# Reshaping a minibinder against PqqD

A methionine on an exposed strand sits at the heart of this site on PqqD, the bacterial peptide chaperone of pyrroloquinoline quinone biosynthesis. A 78-residue minibinder covers it with a helix, pairs a short strand alongside it, and drapes a long tail over the neighbouring target helices.

Target sequence: MNRPQRNTAIVWRHEAGRERELLAAQQQGEDISEGGTVILVHQGTMHQLNLLGGEIWLRCDGERSLEQIINELAGEYEVDRGELEQDVRDFVADLEQRGWLIDG

Starting binder: NPYAAFLRTGLAQKYLAKLRKPHDRGEEPSNELVRQLFDNFSTEEIAALLQAVDPKFRVARPLTYLNSPEGGDKIRAR

A model of the two together, with the target as the first chain:
């Protein structure tokens, strides 16, 4: 998938206030691994994406390549680029398999 | 149940009725109905509505490794 695009059949909401709270908590050394920043409802199930998952989802606009998404996130977060690239690719592939992302 | 009073409100009852019709037919709620839920309710209120209609309702967590309990918190904002 070269330019992932959110499937318009998926209704979702960015929890911007919760995201701000998670980032503040992380700076204070708190574990944010169970926090959700994007909520979507599909087939009667609510799904919560974690911080990085939400950041990827928000950039899946059909106009950004995976490389551009990885570059932007590497610029905004302190993280090993190789680990970030692998995680972005794995997550996009998972959401493609679910039908939530399509090739732009 | 902290949402029992919420579920009795007129607004919640209106949306429970809207959610039950497709559920009783084995159908998914329409995109328009789901969008209305997001427009009117908090995340916790939506979960309460969905659980009230479908006892099999679950909150699922598709996760990236770097922000998961297994991966730890290896990513920090600059």
């Amino acid at each position: 998938m070269n330019r992932p695009q959110r499937n318009t059949a998926i209704v979702w909401r960015h929890e911007a206030g919760r995201e701000r709270e998670l980032l503040a908590a992380q700076q204070q050394g708190e574990d944010i691994s169970e926090g959700g920043t994007v909520i979507l409802v599909h087939q009667g199930t609510m799904h919560q994406l974690n911080l990085l998952g939400g950041e990827i989802w928000l950039r899946c606009d059909g106009e950004r390549s995976l490389e551009q998404i990885i570059n932007e996130l590497a610029g905004e977060y302190e993280v090993d680029r190789g680990e970030l690239e692998q995680d972005v690719r794995d997550f996009v592939a998972d959401l493609e398999q679910r039908g939530w992302l399509i090739d732009g | 149940n902290p949402y029992a009073a919420f579920l009795r409100t007129g607004l919640a009852q209106k949306y429970l009725a809207k959610l039950r019709k497709p559920h009783d037919r084995g159908e998914e709620p329409s995109n328009e109905l789901v969008r209305q839920l997001f427009d009117n309710f908090s995340t916790e209120e939506i979960a309460a509505l969905l659980q009230a209609v479908d006892p099999k309702f679950r909150v699922a967590r598709p996760l990236t490794y770097l922000n998961s309990p297994e991966g730890g918190d290896k990513i920090r904002a600059r």

Every structure and every verdict on binding here is computed, not measured. Each round alters the working design, meaning the best so far, and is compared with it.

## Round 1: L63S

L63S ranks worse than the starting design. The binder's Leu63, just past its strand, rests against target Asn50. Serine makes no steady contact here, and binder Thr64 and Asn67 also lose hydrogen bonds to Asn50. In this background, leucine may help hold the loop in place, and it is kept.

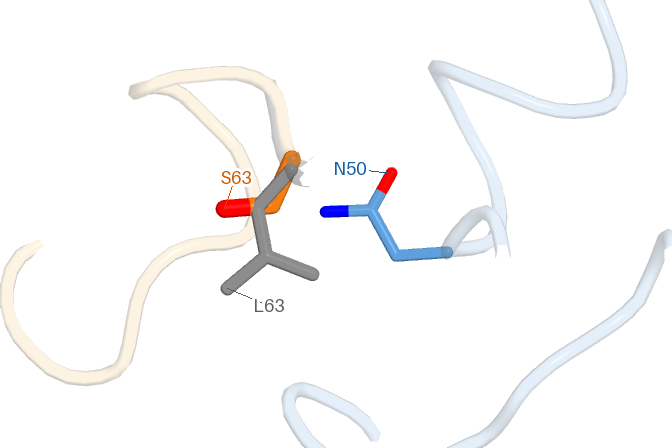
L63S beside target Asn50, with the old side chain in gray, the new one in orange and the target's residues in blue. Throughout, dashed lines are the polar contacts of just the one model drawn; a bond that most other predictions lack is treated as absent in the text.

## Round 2: P62V

With P62V, the design ranks better. Proline in the binder's strand lies against target His47, Leu49 and Trp100, but has no backbone NH to donate. Valine keeps those contacts, reaches target Arg98 and forms a backbone hydrogen bond with target Gln48. Its branched side chain suits an extended backbone, so better strand pairing is the likely explanation. Val62 enters the working design.

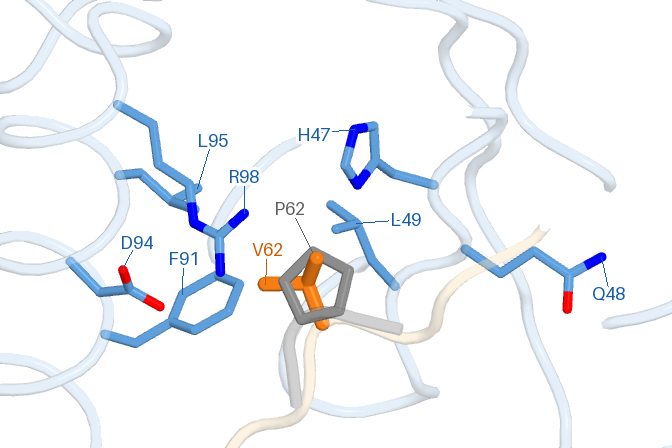
P62V among target His47, Gln48, Leu49, Phe91 and Arg98.

## Round 3: V59F, L66R and R76M

Together, V59F, L66R and R76M rank far worse, and all are dropped. In the binder's strand, Phe59 adds contact with target Met46. In its tail, Arg66 forms a salt bridge with target Asp87, while Met76 keeps the old contacts. However, binder Tyr65 loses its backbone bond to Asp87, and binder Asn67 loses contacts at target Asn50 and Leu51. A disturbed loop may outweigh the gains, though no single change can be blamed.

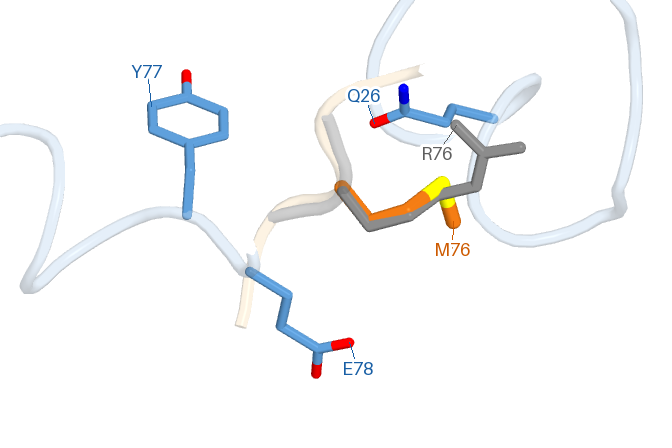
R76M near target Gln26, Tyr77 and Glu78.

## Round 4: L63S, D73G and R76Q

The tail changes L63S, D73G and R76Q rank worse. Binder Asp73 had touched target Ile32 and Ser33 and bonded to the Ile32 backbone, whereas glycine only grazes Ser33. Binder Ser63 still meets target Asn50 this time, and binder Gln76 preserves arginine's contacts. Glycine's flexibility could contribute, but L63S was already unfavorable alone. None is kept.

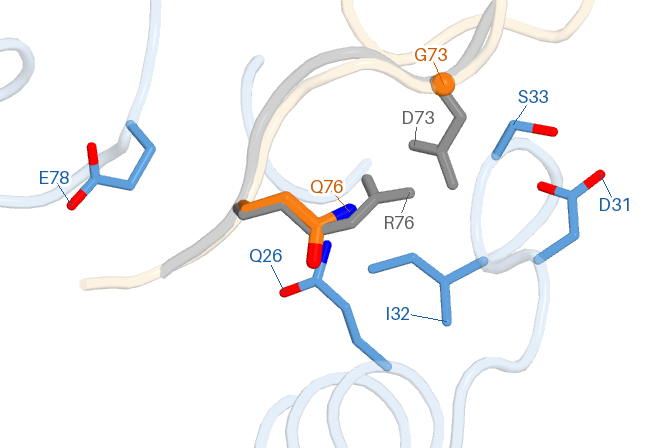
R76Q and D73G with target Gln26, Asp31, Ile32, Ser33 and Glu78.

## Round 5: A60E

A60E leaves the ranking about the same. The binder's Ala60 pairs through its backbone with target Met46 and Gln48. Glutamate retains that pairing and adds a hydrogen bond to target His47 and a salt bridge to target Arg98. Polar groups must shed water to meet, which may cancel the benefit. The working design keeps alanine.

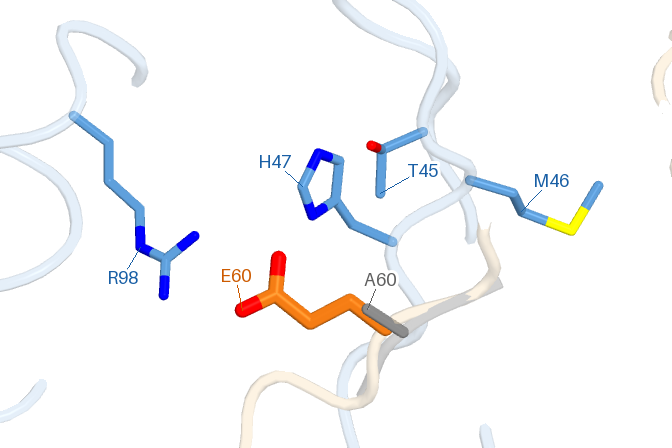
A60E alongside target Thr45, Met46, His47 and Arg98.

## Round 6: N67Q

After N67Q, the design ranks roughly level. Asn67 in the binder's tail nestles against target Asn50, Leu51 and Leu52, bonding to the leucines' backbones. The longer glutamine finds no lasting contact. New packing elsewhere, including binder Phe57 against target Val41, may compensate. The change is not adopted.

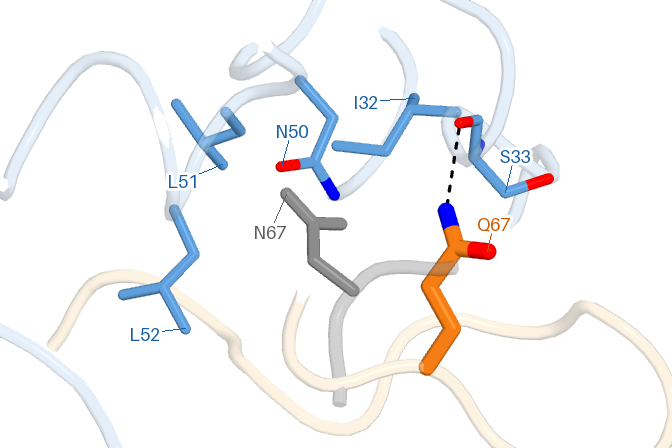
N67Q near target Asn50, Leu51 and Leu52.

## Round 7: R35V

R35V ranks worse, so arginine stays. Both residues touch target Val11 from a binder helix, and the contacts do not explain the difference. One possibility is that valine, which branches close to the backbone, suits a helix less well than arginine does.

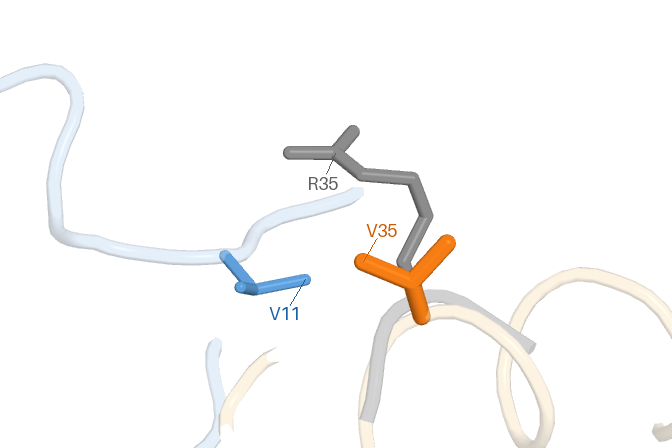
R35V next to target Val11.

## Round 8: A47F

The A47F variant ranks worse and is set aside. Binder Ala47, in the helix over target Met46, only brushes that methionine, and phenylalanine does no more despite its size. Binder Arg61 also loses contact with target Glu34. The ring seems to add bulk without finding a pocket to fill.

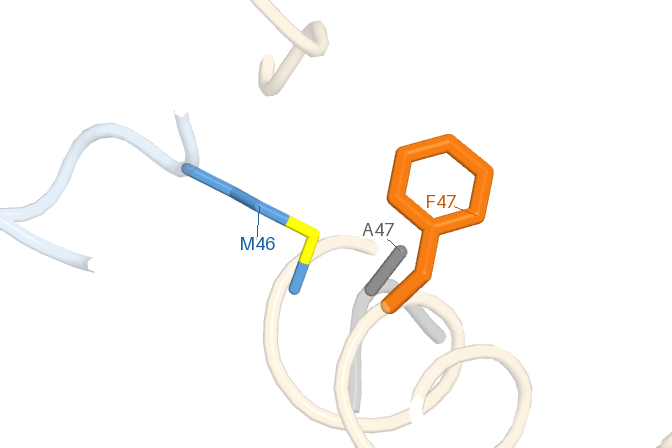
A47F beside target Met46.

## Round 9: R35E, E44R and V62P

Combining R35E, E44R and V62P gives a design that ranks far worse. Back at binder position 62, proline loses the bond to target Gln48 and the packing around target His47 and Trp100, touching target Glu34 instead. In the binder's helices, Glu35 gains a salt bridge to target Arg13, but Arg44 forfeits the one glutamate made with target Arg18. Binder Phe41 and Thr43 also lose their bonds to Arg13. Undoing P62V probably contributes, although its share cannot be separated. The working design stands.

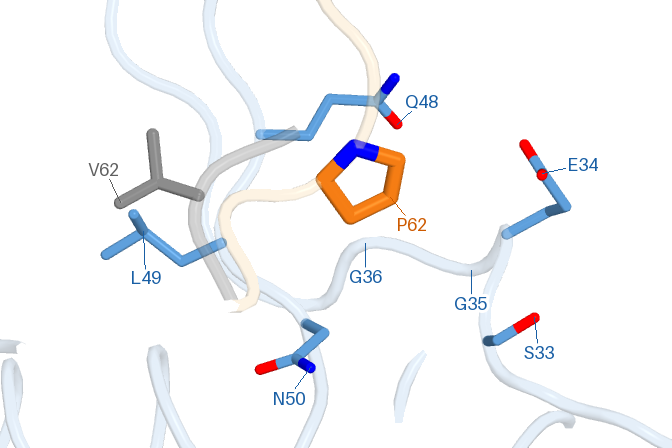
V62P, with the old binder laid onto the new pose, near target Glu34, Gln48, Leu49 and Asn50.

## Round 10: R76S

On its own, R76S ranks worse. Serine in the binder's tail keeps both the contact with target Gln26 and the backbone pairing with target Glu78. Small shifts along the binder's strand offer no clear explanation. Arginine is retained, and its charge may suit this acidic stretch of the target.

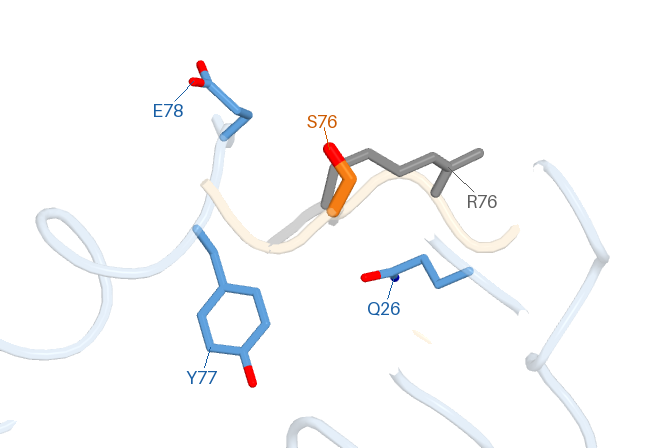
R76S with target Gln26, Tyr77 and Glu78.

## Round 11: E28H, T43Y and D73S

E28H, T43Y and D73S make little difference to the ranking. Binder His28 stays against the target's turn at Gln43 and Gly44. Tyr43, in a binder helix, still covers target Ile39 and Met46 but gives up threonine's hydrogen bonds to target Arg13 and Glu15. Binder Ser73 has no steady partner. Those lost interactions appear dispensable in this combination, which is not carried forward.

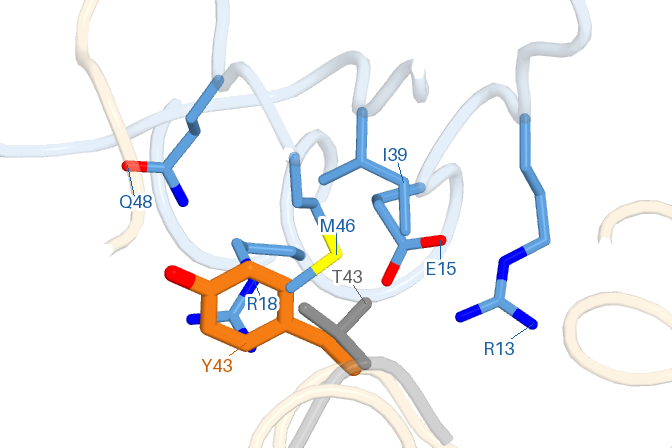
T43Y among target Arg13, Glu15, Ile39 and Met46.

## Round 12: L66I, S68Y and D73S

With L66I, S68Y and D73S in its tail, the binder ranks worse. Its Ile66 adds contact with target Leu52, and its Ser73 trades target Ile32 and Ser33 for a bond to Gln26. Its Tyr68 loses even serine's faint contacts. Between positions 66 and 68, binder Asn67 loses its bonds to the target backbone, suggesting a shifted loop, although round 6 tolerated that loss. These changes are discarded.

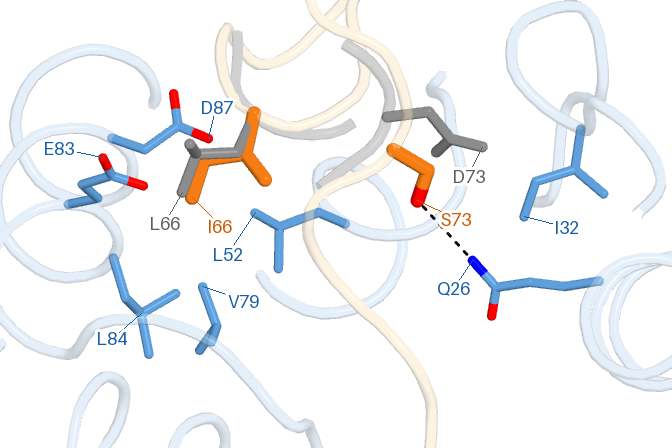
L66I and D73S with target Gln26, Ile32, Leu52, Glu83 and Asp87.

## Round 13: F57Q, A60E and R76F

The set F57Q, A60E and R76F ranks about even with the working design, which stays as it is. Just before the binder's strand, Gln57 exchanges packing on target Gly44 and Met46 for a hydrogen bond to Thr45. Binder Glu60 touches target Thr45 and His47 without bridging to Arg98, and binder Phe76 keeps arginine's contacts. Losing the charge at position 76 therefore does not always lower the rank, though opposing effects could be hidden here.

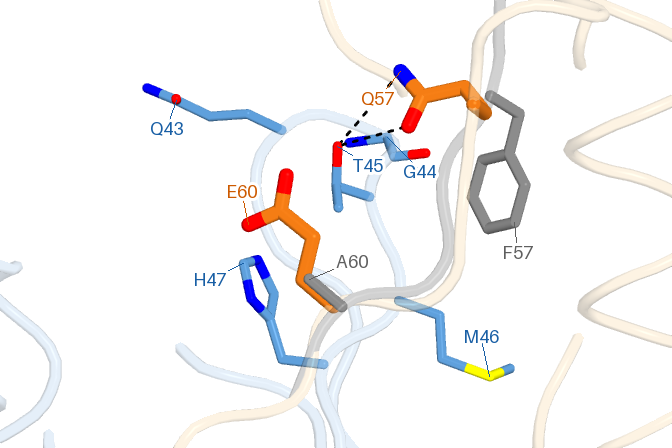
A60E and F57Q along target Gly44, Thr45, Met46 and His47.

## Round 14: F38E, A60S and A77P

A design carrying F38E, A60S and A77P ranks far worse and is dropped. From its helix, binder Phe38 had spread across target Val11, Trp12, Arg13, Ile39, Leu40 and Val41. Glutamate abandons most of this largely nonpolar patch and sits near the like charge of target Glu15. Binder Ser60 adds a bond to target His47, while binder Pro77 loses the backbone bond to target Gln26. Removing the aromatic anchor is the most plausible cause, though it is not tested alone.

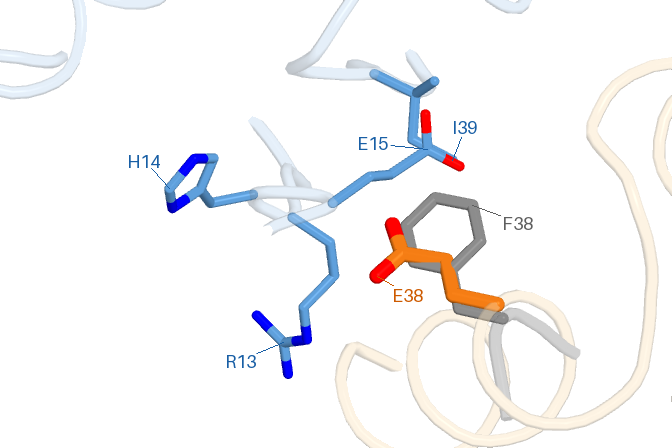
F38E, with the old binder laid onto the new pose, near target Arg13, His14, Glu15 and Ile39.

## Round 15: E28K, A60E and Y65R

E28K, A60E and Y65R together rank better, and all join the working design. Binder Glu60 again engages target His47 and Arg98. In the binder's tail, Arg65 keeps the backbone bond to target Asp87 and adds a salt bridge to target Asp90. Binder Lys28 still touches target Gln43 but loses the bond to Gly44. Matching charges along the target helix that bears Asp90 and Arg98 may explain the gain. Since A60E alone was neutral, the improvement seems to need at least one of its companions.

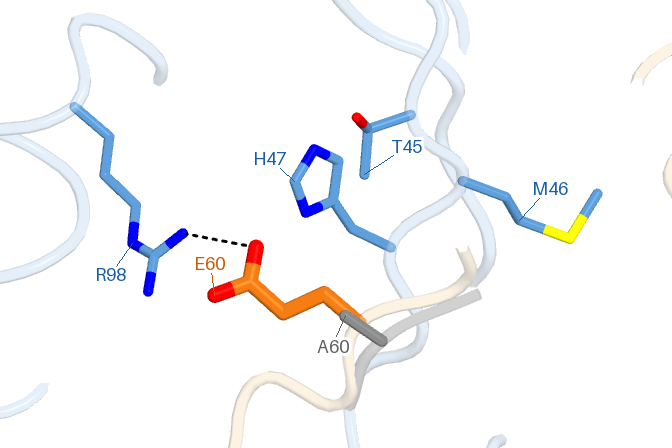
A60E facing target Thr45, Met46, His47 and Arg98.

## Round 16: L63S, R76K and A77P

The ranking is essentially unchanged by L63S, R76K and A77P, and they are not kept. Binder Ser63 maintains contact with target Asn50. Binder Lys76 still pairs with the backbone of target Glu78 but lets go of Gln26, which binder Pro77 touches without alanine's hydrogen bond. The cost of L63S in round 1 thus seems to depend on the surrounding sequence.

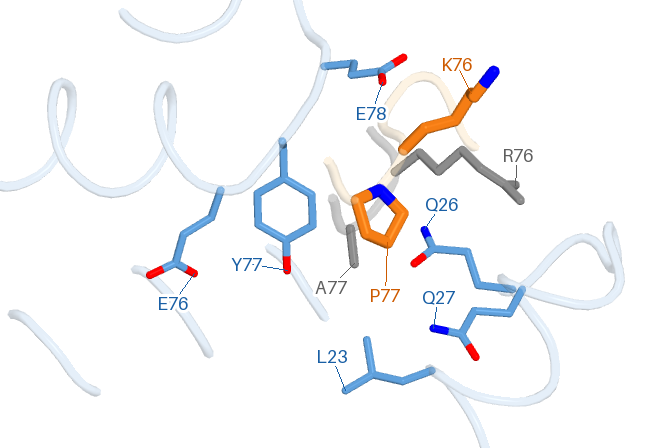
R76K and A77P near target Gln26, Glu76, Tyr77 and Glu78.

## The resulting design

The best design overall comes from round 15 and carries E28K, A60E, P62V and Y65R. It ranks far better than the start, and its interface is predicted with confidence.

Final binder: NPYAAFLRTGLAQKYLAKLRKPHDRGEKPSNELVRQLFDNFSTEEIAALLQAVDPKFRVERVLTRLNSPEGGDKIRAR

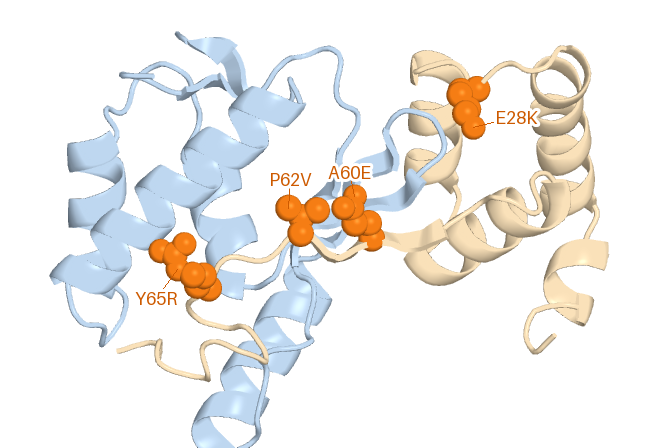
The whole final complex, with the target in pale blue, the binder in pale orange and the side chains that differ from the start as orange spheres.

## What PqqD wants from a binder

The predictions favor a binder strand paired with target Met46 and Gln48. At binder position 62 they prefer valine, nonpolar and able to donate a backbone hydrogen bond, to proline. They also appear to favor an aromatic anchor at binder position 38, over target Val11, Ile39 and Val41, and to disfavor an acid there.

Binder Glu60 and Arg65, facing target Arg98 and Asp90, are favored as a set with binder Lys28. The tail follows target Asn50, Asp87, Gln26 and Glu78 largely through backbone bonds, and binder Leu63, Leu66 and Arg76 are the safest choices along it. In the binder's helices, the predictions argue against valine at 35 and a bulky ring at 47. Extra salt bridges alone do not assure better predicted binding, so preserve the strand pairing and nonpolar anchor first.